The target was Glycine-rich domain-containing protein-like.

Target sequence: MDILQPSSPSLSTSNPPPCSVDLRDAARRSDSELAEWSDAQLARAIDRYQRFLLLTAKDIRRPVAPTRDIDMMWHLHMLSPKAYFADCMRLFGELLDHDGGFGKGEGELPRLVAVFEETAERWQDQYGEPYVEDEAPTDCWHDCVGRCWHACASDK

Starting binder sequence: NDESYNNKKLLKGLEEVKKEVPKMGKKEARKYLKFFKMMHKLAPGKIVIKNIKETIDLLKEQLAQ

A model of the two together, with the target as the first chain:
């Protein structure tokens, strides 16, 4: 009996994985902090990214916002543009927009926070576990939404 | 930055896409064009940005045929 597994079944056991790229290999070869993550941290992030893609596929019209570990996997995925394109077409019929360029103008931050909170609720409903395990200050919410390409692509 | 493993991997992926551009139908080319315009906006590093722009230009040429 595996009582330490998430309350939801593993998504990697029954279907082709949502991300076709070997993200473990990509992370180990990365020149970012991902290369120093433990096997457990990396496996968790990869599984969460795959769940994120499947959650997104349930309703591509609803915007989603990643946590940091998911966003780092997302950046690794996009480093293989053909694979990313093919995976998106298979999962969504269209490209998933990875736009971390939400401005800091009025109304942008509350909307970004609302999208993240909605994503977290959908995650809890679908998988029965928290989206964010550590409590973060309110200003960290725009960091989570703004942790797209720029934050994860800084390697030096 | 431009010599990092991640940048080198992305540059290799861009070369793969460039080889496919002449074979793309207009629907696929338009989707790639939107994708690389987004990546151009967000990409770090001058060499990566230049190569994304080159790929964009090839896609625009394919769409103009």

Every structure and every statement about binding here was a prediction from a modelled interface, not a measurement.

The first variant combined two binder substitutions, Asn1→Ala in the opening loop and Leu14→Arg in the first helix. Asn1 only grazed the target's Asp155, and Leu14 its Pro81. The modelled interaction stayed about the same, so neither was kept. Ala1 had no stable contact and Arg14 still just brushed Pro81, suggesting that both lay at the margin of the interface.

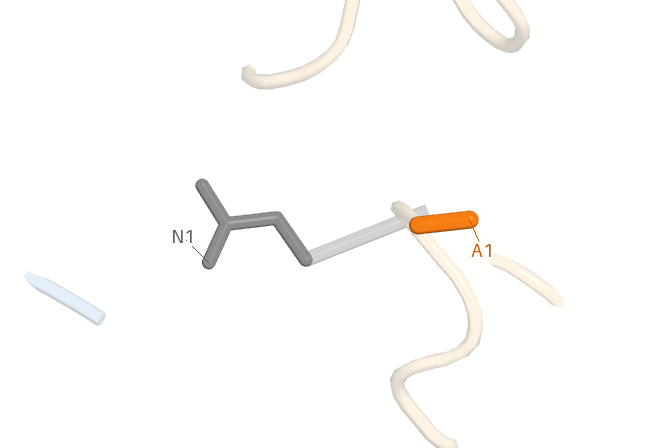
Asn1→Ala is shown with the old binder laid onto the new pose, the old side chain gray and the new one orange; target residues, blue in close-ups, were too distant to draw here. Throughout, dashed lines are the polar contacts of just the one model drawn; some don't hold up in repeat predictions, and the text doesn't count them.

Tyr32→Leu, in the binder's second helix, replaced a ring that rested against the target's Phe85. The modelled interaction got weaker, and tyrosine stayed. This variant could not be placed reliably on the target, but leucine may have been a poor stand-in for tyrosine's flat ring beside another aromatic residue.

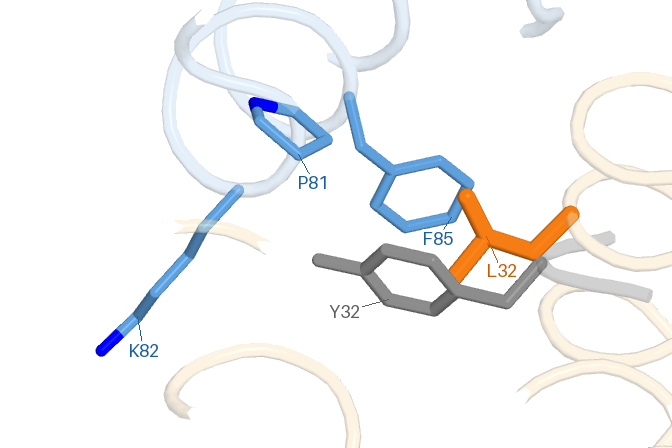
Tyr32→Leu is shown with the target's Pro81, Lys82 and Phe85.

The next variant paired Tyr5→Glu in the first helix with Leu42→Ile in the second. Tyr5 lay against the target's Arg29 and made a backbone hydrogen bond to its Asp31, while Leu42 met the target's Trp149 through both packing and a backbone hydrogen bond. The modelled interaction became much weaker, and the pair was dropped. No dependable pose emerged. Glutamate may have been repelled by Asp31, although the two substitutions could not be separated.

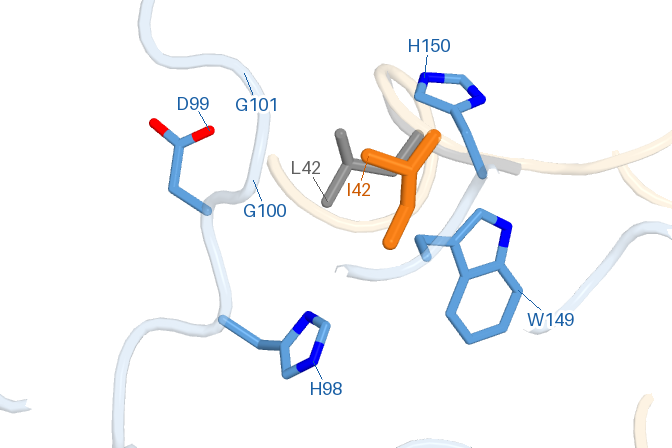
Leu42→Ile is shown on the earlier design's pose, near the target's His98, Asp99, Trp149 and His150.

Gly13→Ile put a branched side chain into the first helix, where glycine had just reached the target's Pro81. The result was a far weaker modelled interaction, so glycine remained. The pose was uncertain, but a plausible reading was that the helix passed too close to the target here to accommodate the extra bulk.

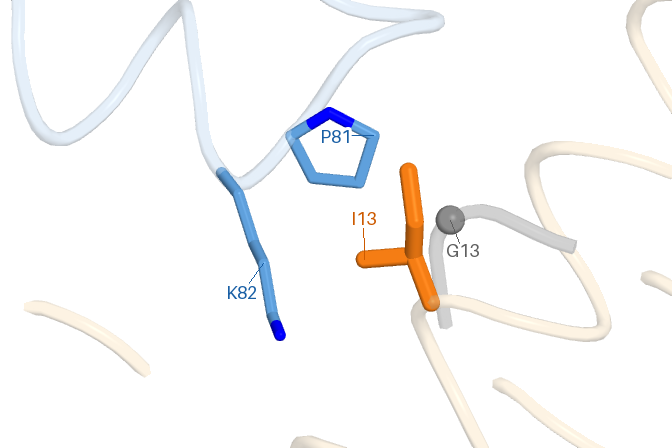
Gly13→Ile is shown beside the target's Pro81 and Lys82.

Lys31→Gly in the second helix came together with Pro44→Lys in the loop after it. Lys31 had leaned on the target's Phe85 and Met89, and Pro44 on its Trp149. The modelled interaction got much stronger, making this the best design so far. Gly31 only skimmed the target's Phe85 and Leu95, Lys44 had no lasting contact, and the binder's Phe35 now reached the target's Met78. Removing a long side chain or a rigid proline may have let the helix settle better, but neither substitution could be credited alone.

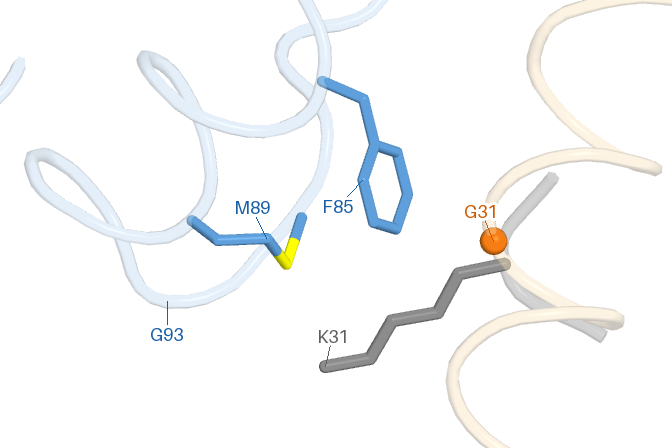
Lys31→Gly is shown with the target's Phe85, Met89 and Gly93.

With both carried forward, a variant added Val17→Ala in the first helix and Tyr32→Ile in the second. Val17 lightly touched the target's Pro81 and Lys82, and Tyr32 still sat against its Phe85. The modelled interaction weakened sharply, and both were discarded. There was no trustworthy pose to inspect. Losing the tyrosine ring probably contributed, given the earlier leucine result, and trimming valine may have added to the cost.

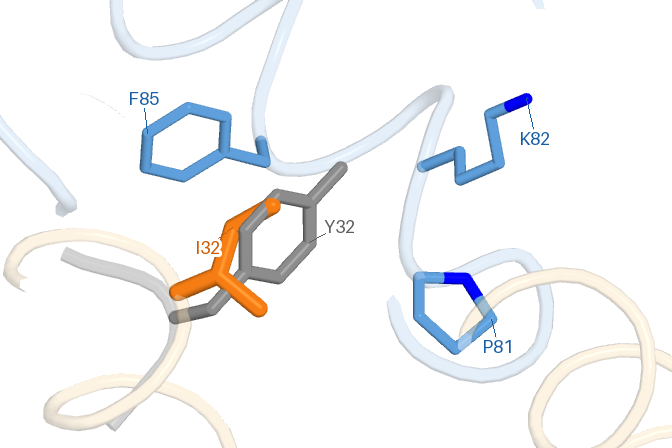
Tyr32→Ile is shown with the target's Pro81, Lys82 and Phe85.

Tyr5→Trp enlarged the ring at the start of the first helix, where tyrosine contacted the target's Arg29 and Asp31. The modelled interaction was essentially unchanged, and the substitution was not retained. Trp5 spread across the target's Ala26, Arg29 and Ser30 and kept the backbone bond to Asp31, but the binder's Ser4 lost its hydrogen bond to that aspartate. The gain and the loss may have cancelled.

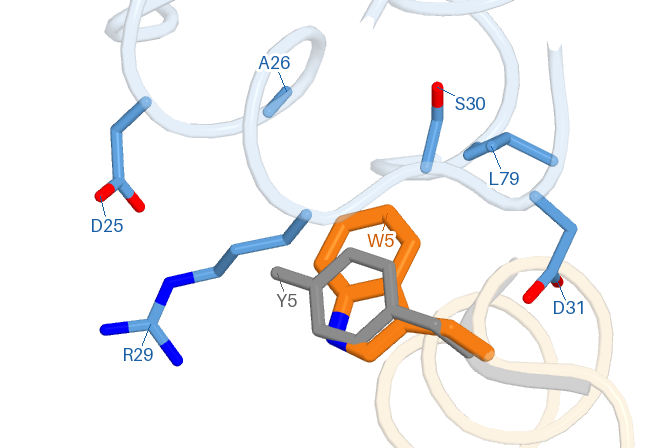
Tyr5→Trp is shown among target residues including Ala26, Arg29, Ser30 and Asp31.

Tyr5→Arg exchanged the same ring, with its packing against the target's Arg29, for a flexible, positively charged side chain. The modelled interaction strengthened, and arginine joined the best design so far. Arg5 preserved the backbone hydrogen bond to the target's Asp31 and now lay against that residue instead of Arg29. Charge attraction was a likely reason, consistent with uncharged tryptophan making little difference and the glutamate-containing variant faring badly.

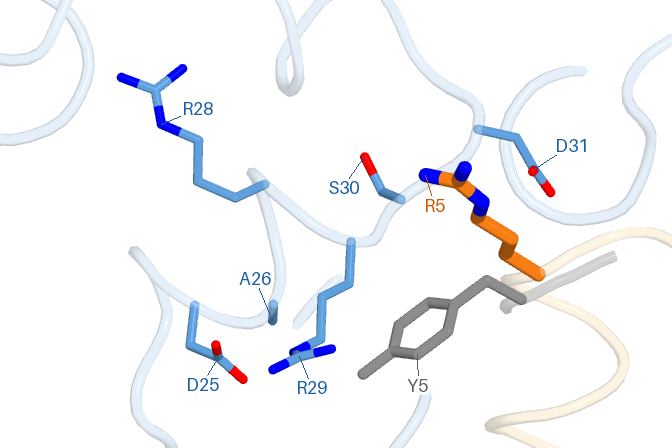
Tyr5→Arg is shown near the target's Asp25, Arg28, Arg29 and Asp31.

Leu14→Ile changed the shape of a first-helix side chain that had no consistent target contact in the best design so far. This gave a stronger modelled interaction and was carried forward. Ile14 only brushed the target's Pro81. Elsewhere, the binder's Leu42 gained contact with the target's His98, while the binder's Phe36 eased away from Pro81. The helices may have shifted a little, but the contacts did not clearly explain the gain.

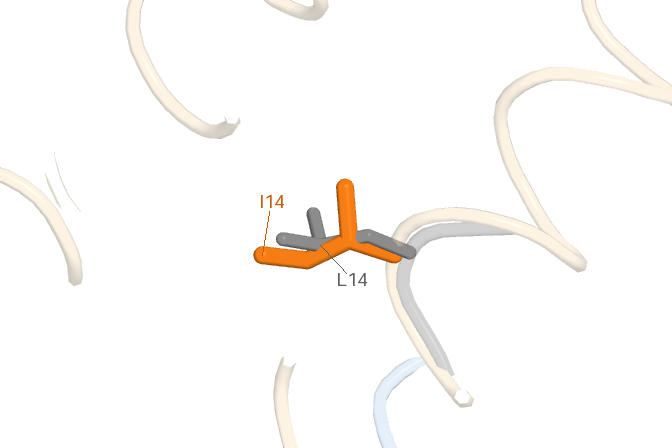
Leu14→Ile is shown with no target residue near enough to be drawn.

Tyr32→Trp and Phe35→Trp enlarged two rings on the second helix. Tyr32 contacted the target's Phe85, while Phe35 nestled among its Met78, Pro81, Tyr84 and Leu95. The modelled interaction came out weaker, and the original rings stayed. Trp32 reached the target's Pro81 and Lys82 as well as Phe85, but Trp35 lost Met78. The binder's Lys9 and Leu10 also lost their packing against the target's Leu79 and Pro81, respectively. One or both larger rings may have propped the first helix away from the surface.

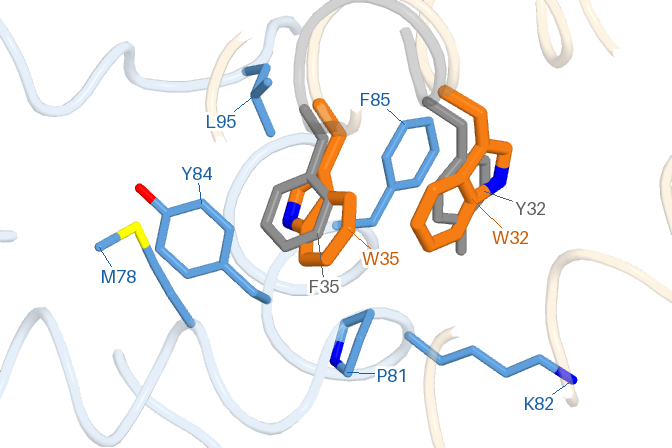
Tyr32→Trp and Phe35→Trp are shown with the target's Met78, Pro81, Lys82, Tyr84, Phe85 and Leu95.

Leu42→Asp placed a negative charge at the end of the second helix, where leucine now rested on the target's Met78 and His98. The modelled interaction held roughly level, so leucine was retained. Asp42 formed a salt bridge with the target's Lys104, while the binder's Val17 lost its packing against the target's Lys82. The new ion pair seemed to make up for the lost packing without exceeding it.

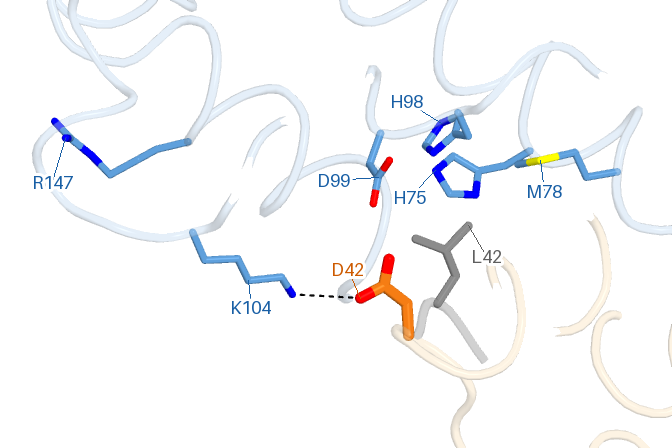
Leu42→Asp is shown among target residues including Met78, His98 and Lys104.

Leu10→Asn and Glu20→Tyr both altered the first helix. Leu10 covered the target's Leu79 and Pro81, whereas Glu20 made only glancing contact with its Lys82. A much weaker modelled interaction followed, and neither was adopted. The binder's placement was uncertain. Putting a polar amide against a hydrophobic patch seemed the likelier cause, though the tyrosine could not be ruled out.

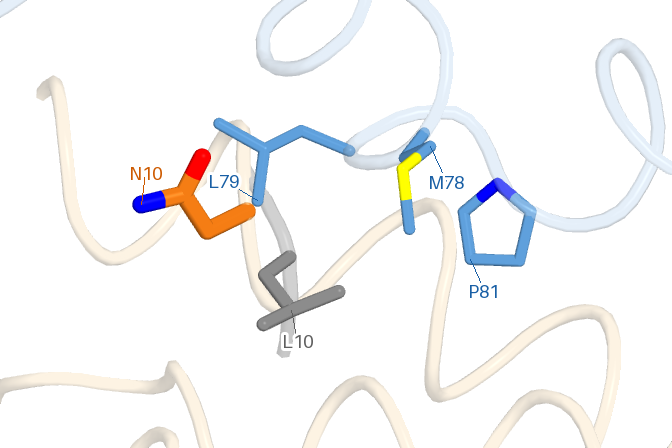
Leu10→Asn is shown with the target's Met78, Leu79 and Pro81.

Ser4→Gln lengthened a residue in the opening loop that hydrogen-bonded to the target's Asp31. The modelled interaction hardly moved, and serine stayed. Gln4 engaged the same aspartate through a backbone hydrogen bond, so one polar link apparently served about as well as another.

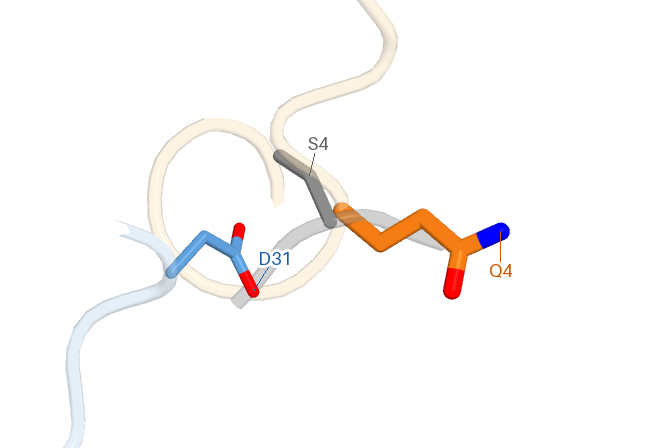
Ser4→Gln is shown beside the target's Asp31.

Another variant joined Gly13→Ile in the first helix to Phe36→Lys in the second. Both original residues lightly touched the target's Pro81. The modelled interaction got far weaker, leaving the best design so far unchanged. No reliable pose was found. Isoleucine had already caused a large loss alone, so crowding at position 13 could have been enough, and the effect of lysine remained unknown.

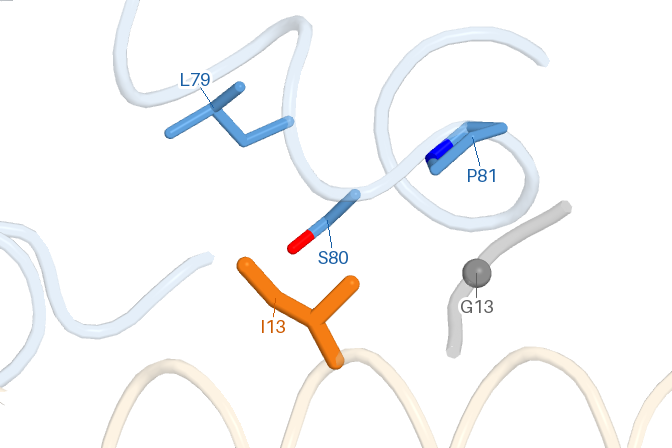
Gly13→Ile is shown on the earlier design's pose, with the target's Leu79, Ser80 and Pro81.

Ser4→Asp replaced the loop serine that hydrogen-bonded to the target's Asp31 with an acidic residue. There was no appreciable change in the modelled interaction, and serine was again kept. Asp4 sat against Asp31, bringing two negative charges together. A flexible loop open to water may have softened their repulsion.

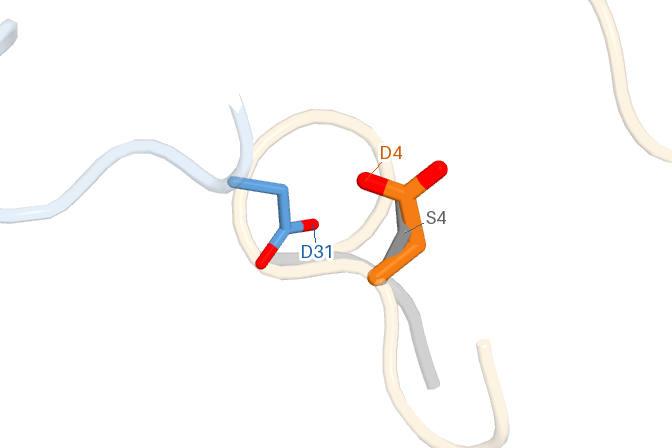
Ser4→Asp is shown beside the target's Asp31.

Asn6→Arg in the first helix was combined with Phe35→Met in the second. Asn6 fitted against the target's Ser30, Asp31 and Leu79, with hydrogen bonds to Asp31 involving the backbone of each partner. Phe35 contacted the target's Met78, Pro81, Tyr84 and Leu95. The modelled interaction weakened greatly, and the pair was set aside. Arg6 kept only Leu79, and the binder's Ser4 and Arg5 lost their hydrogen bonds to Asp31 too. Met35 traded the target's Met78 for its Phe85. Both the broken polar network and the missing ring could have contributed.

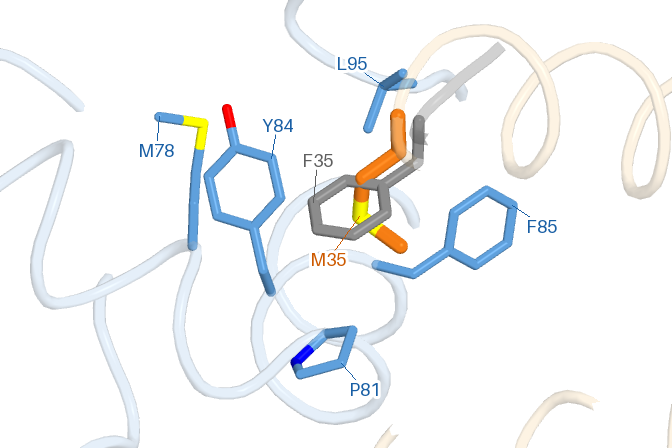
Phe35→Met is shown with the target's Met78, Pro81, Tyr84, Phe85 and Leu95.

The best design overall carried Tyr5→Arg, Leu14→Ile, Lys31→Gly and Pro44→Lys. Its modelled interaction was much stronger than that of the starting binder, and its interface was predicted with confidence.

Its sequence was: NDESRNNKKLLKGIEEVKKEVPKMGKKEARGYLKFFKMMHKLAKGKIVIKNIKETIDLLKEQLAQ

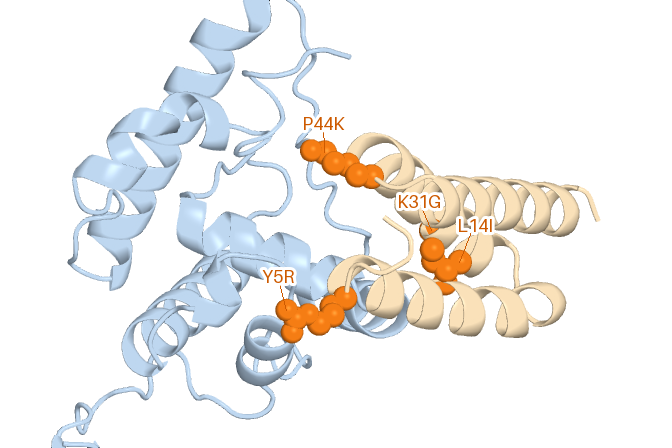
The whole final complex is shown with the target pale blue, the binder pale orange and the side chains that differed from the start as orange spheres.

Taken together, the predictions favored a binder that covered the target's hydrophobic patch with closely fitting side chains. That meant phenylalanine at binder position 35 against the target's Met78, Pro81, Tyr84 and Leu95, tyrosine at 32 against its Phe85, and leucine at 10 against its Leu79 and Pro81. The binder's Met38, Met39 and Leu42 added cover over Met78. Polar contacts flanked the patch: the binder's Asn6 and positively charged Arg5 engaged the target's Asp31, the arginine through a salt bridge in the final model, and the binder's Lys41, never varied, paired with the target's Asp99.

The predictions also favored isoleucine at binder position 14, and glycine at 31 together with lysine at 44, while positions 4 and 42 tolerated some change. They argued against bulk at 13 and aliphatic replacements at 32. With less certainty, because these came in pairs, they also disfavored an acid at 5, arginine at 6, a polar residue at 10, methionine at 35 and tryptophans at both 32 and 35.